# A minibinder against the strand edge and loops of HypA

The binder covered an exposed β-strand edge, neighbouring helices and a patch of aromatic and acidic residues on hydrogenase maturation factor HypA from Alphaproteobacteria. Its N-terminal segment ran along the target strand, while its two helices lay against the adjoining surface. All structures and binding outcomes here were predicted rather than measured.

Target sequence: MHEATVVDGLIRILIARAAASEITSIVAVKVVIGRLRGLDLRQIRGCFEIFSEGTVAEGAALEIVDIETRARCRGCGADYVVPRFRFACPSCGGSDADVTAGRELHVESFEGRQGARAPARDTVAAGTAAHAAHSASRGAAERR

Starting binder, 68 residues: QPRRRVRVSPRLGPSAREFLEELLREMREMRRRAEEAGDTEEAESLARAMEIVARALLEEMAEEEAEQ

Structure prediction before any mutation:
Amino acid sequence: MHEATVVDGLIRILIARAAASEITSIVAVKVVIGRLRGLDLRQIRGCFEIFSEGTVAEGAALEIVDIETRARCRGCGADYVVPRFRFACPSCGGSDADVTAGRELHVESFEGRQGARAPARDTVAAGTAAHAAHSASRGAAERR
Amino acid sequence: QPRRRVRVSPRLGPSAREFLEELLREMREMRRRAEEAGDTEEAESLARAMEIVARALLEEMAEEEAEQ
């Protein structure tokens, strides 16, 4: 089903972006999901818990911004929430509309921490433990 | 350790175009089943909804062409 595919992509994004930001433990993730997408949010949460095991996202809180499907009536201009593909305008009864919300599916942000290795990276720009110092010394010459 | 927020913007899952194409296929099947069950009101409602979704798909396709 599409929930597992969505969550697999989410985990891949989180791993890559955490590494790029030197984050080793993600504590919260915020995603935006439109209802037109038809995703079961319970399955999204379940897949996230399982797929995040063993990754930087393990144990992270998944915050979902759930966006209603909305439309604008072409007949009278009313803006309304669309339940279950029922586009009939509640103001005028018209059956022609434009979808204005509910297609969203993206990662908004995440929060995380640098792990125990962050002290070895020396957040005050000074060197540290031998194995961590050896790793740091292989990067840019200027100050690792 | 202090918390850091990282803003991300990448889309998840299929492109908007791919999603809308699949949605139309699913709605076509739903409409077919409503017709087979004699539920003409549901079938007509789905036909209207499919027109609205098809217009959204055309908008997505036009936006993709404009980006080239």
């Amino acid at each position: 089903m599409h929930e597992a595919t969505v969550v697999d992509g989410l985990i891949r994004i989180l791993i890559a972006r955490a590494a790029a930001s030197e984050i080793t433990s993600i504590v919260a993730v915020k995603v935006v999901i439109g209802r037109l997408r038809g995703l079961d949010l319970r399955q999204i949460r379940g897949c996230f818990e399982i797929f995040s095991e063993g990754t930087v996202a393990e144990g992270a809180a998944l915050e979902i911004v759930d966006i209603e499907t909305r439309a604008r009536c072409r007949g009278c201009g009313a803006d309304y929430v669309v339940p279950r593909f029922r586009f009939a305008c509640p103001s005028c009864g018209g059956s022609d509309a434009d979808v204005t919300a509910g297609r969203e599916l993206h990662v908004e942000s995440f929060e995380g921490r640098q792990g125990a290795r962050a002290p070895a990276r020396d957040t005050v720009a000074a060197g540290t433990a031998a194995h961590a110092a050896h790793s740091a010394s292989r990067g840019a010459a200027e100050r690792r | 350790q202090p918390r850091r927020r990282v803003r991300v913007s990448p889309r998840l899952g299929p492109s908007a175009r791919e999603f809308l194409e699949e949605l139309l296929r699913e709605m076509r099947e739903m409409r077919r089943r409503a017709e087979e069950a004699g539920d003409t009101e549901e079938a007509e409602s789905l036909a209207r909804a499919m027109e609205i979704v098809a217009r959204a798909l055309l908008e997505e396709m036009a936006e993709e062409e404009a980006e080239q």

Each candidate was made from the best design so far, called the incumbent, and compared with it.

## The binder's loop and second helix

According to the model, Leu12Tyr likely enhanced binding. In the binder's loop, Leu12 had nestled against target Val6, Leu10, Leu105, His106 and Val107, with a backbone hydrogen bond to Leu105. Tyrosine rested on target Arg17 instead. Binder Pro10 exchanged its contacts with target Ile13 and Val107 for one with His106, while binder Ala56 and Glu59 gained a hydrogen bond and a salt bridge, respectively, to target Arg103. These links may have offset the lost packing. The candidate became the incumbent.

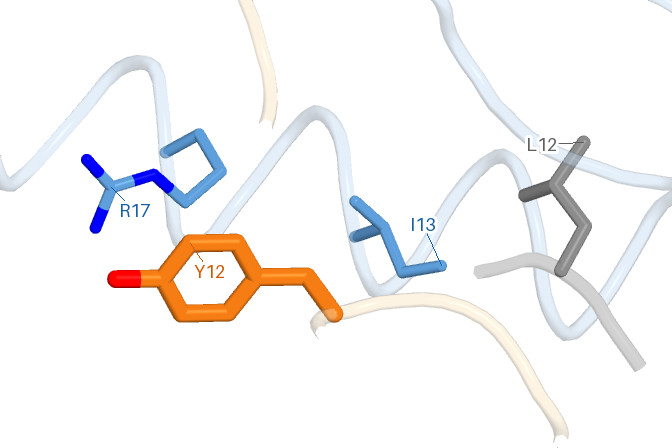
Leu12Tyr near target Ile13 and Arg17, with the old binder laid onto the new pose, the old side chain gray, the new one orange and target residues blue. Throughout, dashed lines are the polar contacts of just the one model drawn; the text counts only contacts that most of the models share.

With Arg55Ala, predicted binding deteriorated sharply versus the incumbent. From the binder's second helix, Arg55 had formed salt bridges with target Asp96 and Asp98, hydrogen-bonded to the Ala97 backbone and lain against Arg74. Alanine kept none of this, suggesting that those attractions outweighed any repulsion from Arg74.

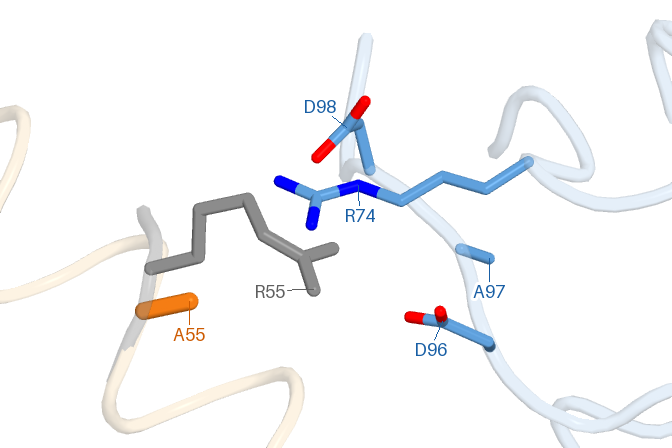
Arg55Ala beside target Arg74, Asp96, Ala97 and Asp98.

For modelled binding, Ile52Phe was very harmful. Ile52, on the same helix, had fitted against target Phe87 and Ala97. The candidate could not be placed reliably, so crowding by the larger ring is only a plausible explanation.

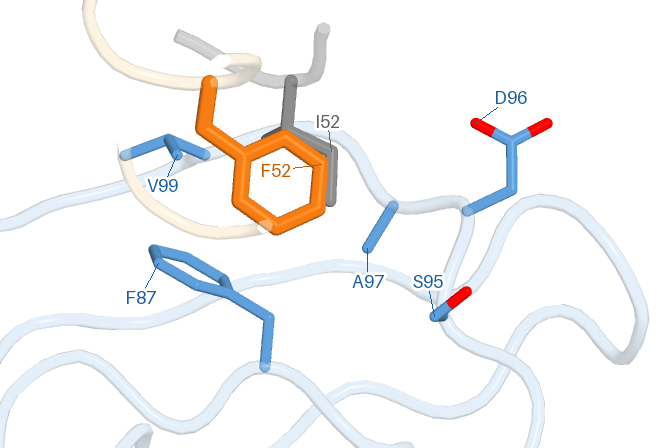
Ile52Phe with target Phe87, Ala97 and Val99.

## The strand region and the helices

Predicted engagement of the target by the Val8Leu + Glu22Tyr candidate waned. Leucine, in the loop between the binder's strands, kept valine's contacts with target Arg17, Val107 and Phe110 and its backbone bond to Glu108. On the first helix, Glu22 had only grazed target His2, and tyrosine found no lasting partner. These small differences did not explain the decline.

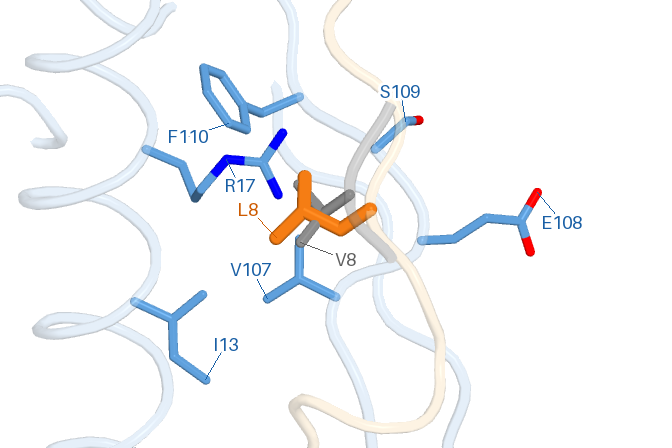
Val8Leu among target Arg17, Val107, Glu108 and Phe110.

Leu23Phe + Glu42Lys was evaluated next, and gave a much looser predicted binder than the incumbent. Leu23 on the first helix had touched target Leu36 and Phe85, whereas phenylalanine kept only Phe85. Reversing the charge at second-helix position 42 removed a salt bridge to target Arg86. Binder Ile52 also lost target Ala97, although binder Val53 reached Leu36. Either edit could have been responsible.

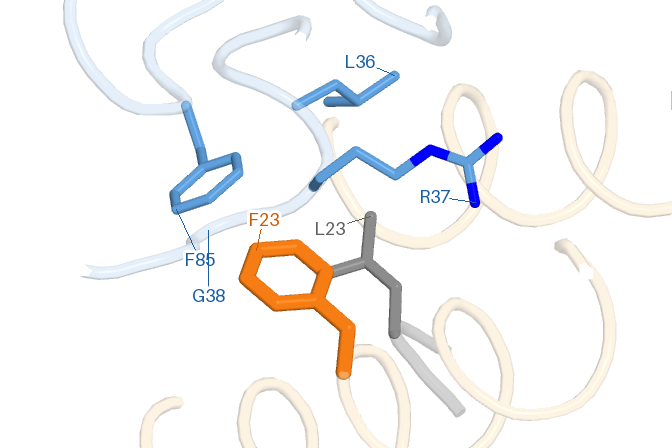
Leu23Phe near target Leu36, Arg37 and Phe85.

Arg3Pro was flagged as possibly neutral for predicted affinity. Near the binder's N-terminus, proline gave up a salt bridge to target Glu111 but lay against Val27, Glu111, Gly112 and Arg113. It also removed a positive charge near Arg113, so the effects may have cancelled. The edit was not kept.

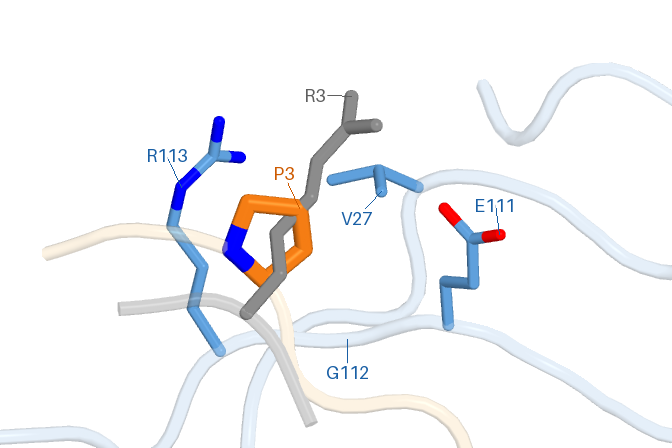
Arg3Pro with target Val27, Glu111, Gly112 and Arg113.

## The second helix and first strand

From what the model said, Ala49Gly + Arg55Leu likely diminished binding greatly. Binder Ala49 had sat against target Phe85 and Phe87, and Arg55 had paired with the target's aspartates. No dependable arrangement emerged for this candidate. Leucine cannot form salt bridges, and losing Arg55 alone had already been costly, so glycine's share remained unknown.

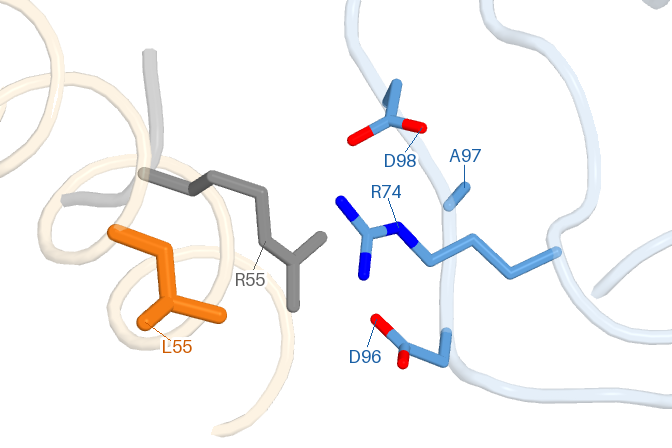
Arg55Leu near target Arg74, Asp96 and Asp98, with the candidate laid onto the earlier design's pose.

With Ser45Phe, computed binding held steady versus the incumbent. Ser45 on the second helix had only brushed target Phe85 and Arg86. The ring made fuller contact with both, but binder Ala49 lost its contact with Phe85, perhaps an even trade. Serine stayed.

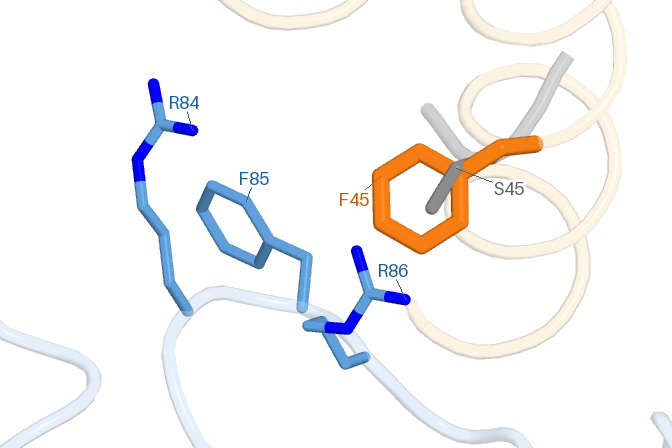
Ser45Phe beside target Arg84, Phe85 and Arg86.

For predicted binding, Ala49Met was severely detrimental. Where the binder's alanine had met both target Phe85 and Phe87, methionine met only Phe85, and binder Met27 lost its own contact with that ring. The space beside these aromatic residues probably suited a methyl group better than a long side chain.

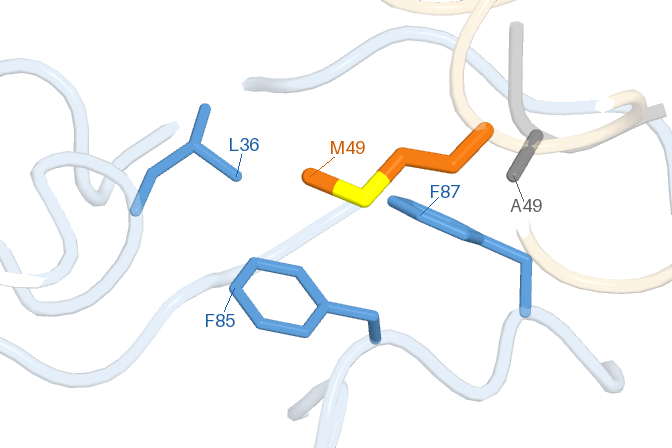
Ala49Met with target Leu36, Phe85 and Phe87.

Modelled engagement by the Val6Phe + Glu59Asn candidate weakened. On the binder's first strand, phenylalanine preserved the packing and backbone bond with target Phe110 and also reached Ser21 and Ile23. On the second helix, Asn59 lost the salt bridge to target Arg103. Hydrogen bonds from binder Arg4 to Ser21 and binder Ala56 to Arg103 disappeared too. The polar losses may have outweighed the extra packing, though neither edit was tested alone.

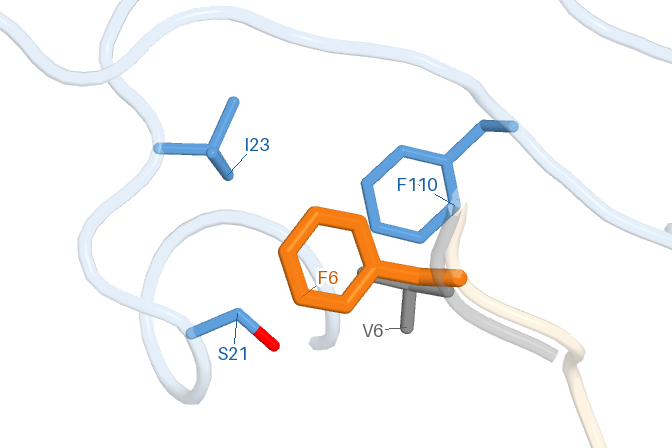
Val6Phe near target Ser21, Ile23 and Phe110.

## The helical face

Ser45Glu, when evaluated, was predicted to bind about as tightly as the incumbent. Glutamate lay against target Arg86, which the binder's serine had hardly reached, but no salt bridge appeared despite the opposite charges. It was not carried forward.

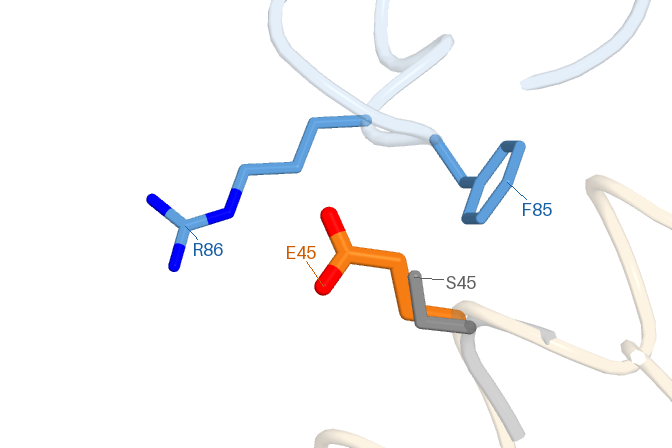
Ser45Glu beside target Phe85 and Arg86.

Arg48Gly drew a flag for a possible loss of computed affinity. Both residues made only marginal contact with target Ser95, so the contacts did not account for it. Glycine's flexibility may have destabilized the binder's second helix.

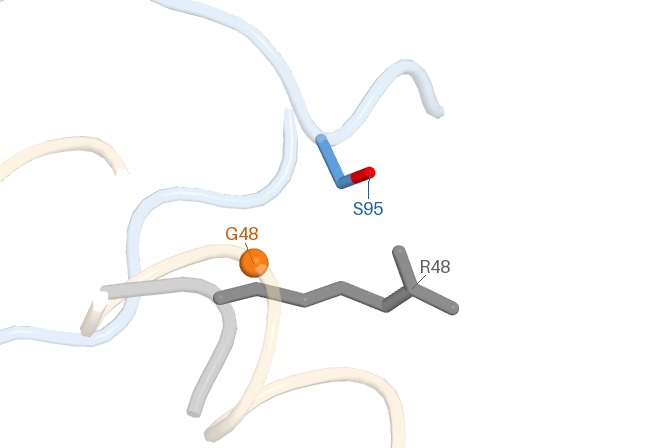
Arg48Gly near target Ser95.

By the model's account, Glu26Leu + Arg55Lys likely reduced binding by a wide margin. Glu26 on the first helix had no stable target partner, and the candidate's position on the target was uncertain. Lysine retains the charge of binder Arg55 but lacks its branched guanidinium group, which may have been needed to engage target Asp96, Ala97 and Asp98 together. An effect of Glu26Leu could not be excluded.

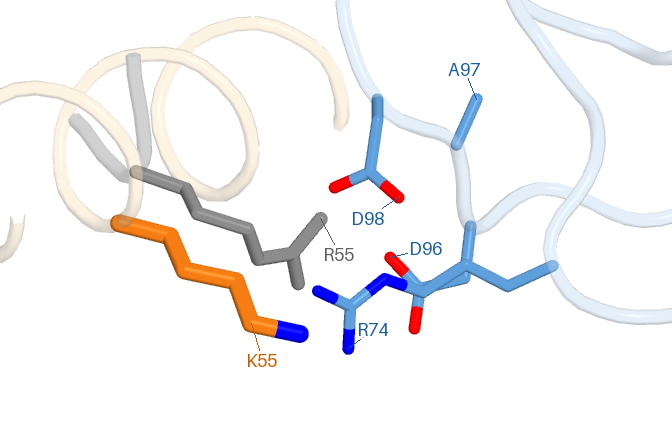
Arg55Lys near target Arg74, Asp96 and Asp98, with the candidate laid onto the earlier design's pose.

With Glu22Leu + Ile52Met, expected binding fell far below the incumbent's. Binder Glu22 had skimmed target His2, while Ile52 had been seated against target Phe87 and Ala97. As with Ile52Phe, no trustworthy complex resulted. This suggested a preference for isoleucine's compact, branched shape, although the accompanying edit clouded the inference.

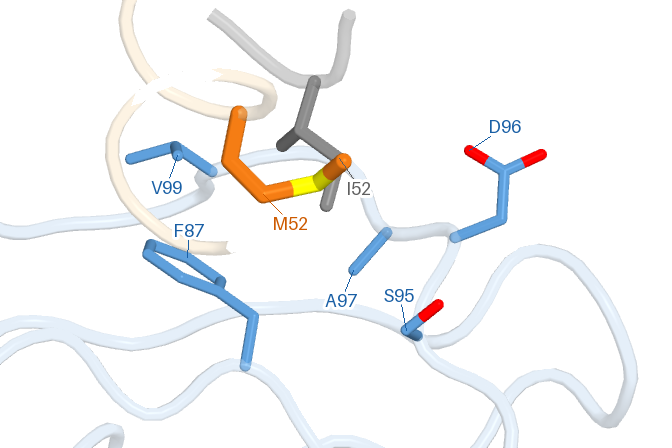
Ile52Met with target Phe87, Ala97 and Val99.

For computed binding, Ser45Val was inconsequential. Valine made fuller contact with target Phe85 and Arg86 than the binder's serine had, and was not kept. Aromatic, acidic and branched replacements had all fared alike, pointing to a tolerant position at the rim of the interface.

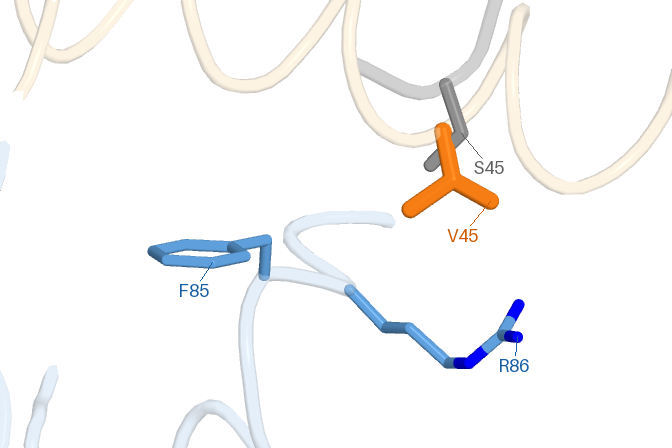
Ser45Val beside target Phe85 and Arg86.

## From the second strand into the first helix

Predicted engagement by the Pro10Val + Tyr12Leu candidate intensified. Pro10 on the binder's second strand had touched target His106, whereas valine met Ile13 and formed a backbone hydrogen bond with Val107. The restored binder Leu12 settled against target Leu10, Leu105, His106 and Val107 in place of Arg17, recovering its backbone bond to Leu105. Binder Ser9 gained backbone bonds to target Val107 and Glu108, though binder Leu23 lost target Leu36. Valine favors strands and has the backbone NH that proline lacks, which probably allowed more regular pairing. This candidate became the incumbent.

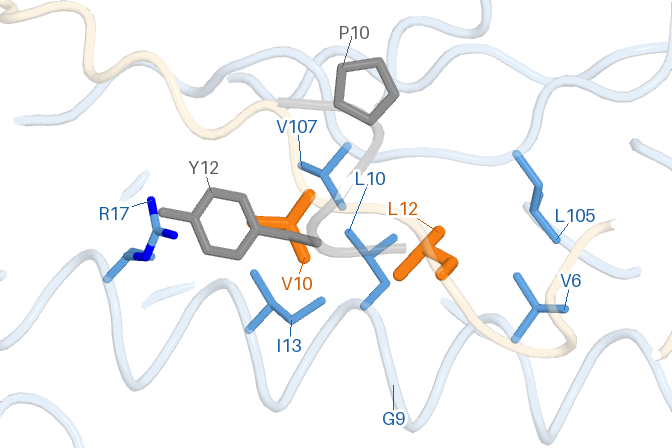
Pro10Val + Tyr12Leu near target Leu10, Ile13, Arg17, Leu105 and Val107, with the old binder laid onto the new pose.

Evaluating Ala16Val gave a far looser predicted binder than the incumbent. Ala16 on the first helix had lightly touched target Arg37. Valine made firmer contact, and the binder shifted. Binder Arg3 lost target Val27 and its salt bridge to Glu111, and binder Gln1 lost a hydrogen bond to target Arg113. Binder Val6 gained a backbone bond to target Gly112, while binder Arg5 reached Val27 but approached the like-charged Arg113. The added bulk may have pushed the whole interface out of its earlier fit.

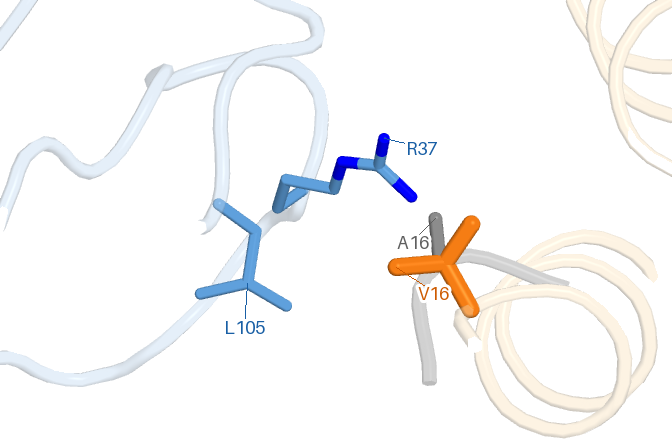
Ala16Val near target Arg37 and Leu105, with the old binder laid onto the new pose.

## The whole interface

The best design was the Pro10Val + Tyr12Leu candidate: QPRRRVRVSVRLGPSAREFLEELLREMREMRRRAEEAGDTEEAESLARAMEIVARALLEEMAEEEAEQ

Because position 12 had returned to leucine, it differed from the start only by Pro10Val. That edit therefore accounted for its large predicted advantage over the starting binder.

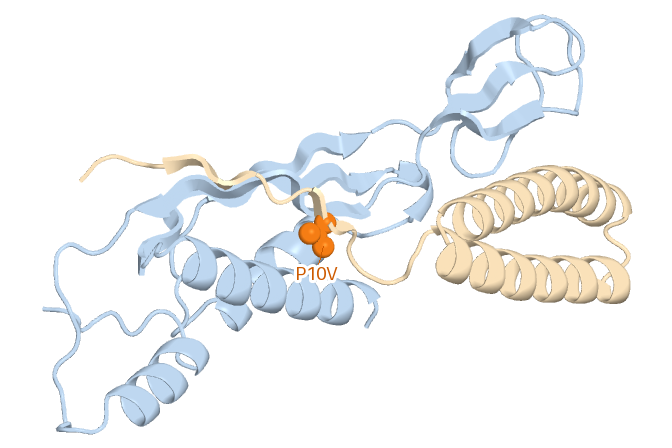
The final complex, with the target pale blue, the binder pale orange and the Pro10Val side chain as orange spheres.

The predictions favored backbone pairing along the target from Leu105 to Gly112, carried by binder positions 4, 6, 8, 9, 10 and 12. Strand-forming valine was preferred to proline at 10, alongside valines at 6 and 8 and a leucine at 12 against the target's hydrophobic surface. Tyrosine at 12 had helped with Pro10 but was never tried with Val10.

On the binder's helices, the predictions favored small alanines at 16 and 49, isoleucine at 52 against target Phe87, and arginine at 55 facing target Asp96 and Asp98. Paired edits gave less direct support for keeping binder Leu23 and the glutamates at 42 and 59, which had met target arginines. Binder positions 3 and 45 tolerated the replacements tried. The changes to avoid were added bulk at 16, 49 or 52, loss of arginine at 55, and glycine at helical position 48.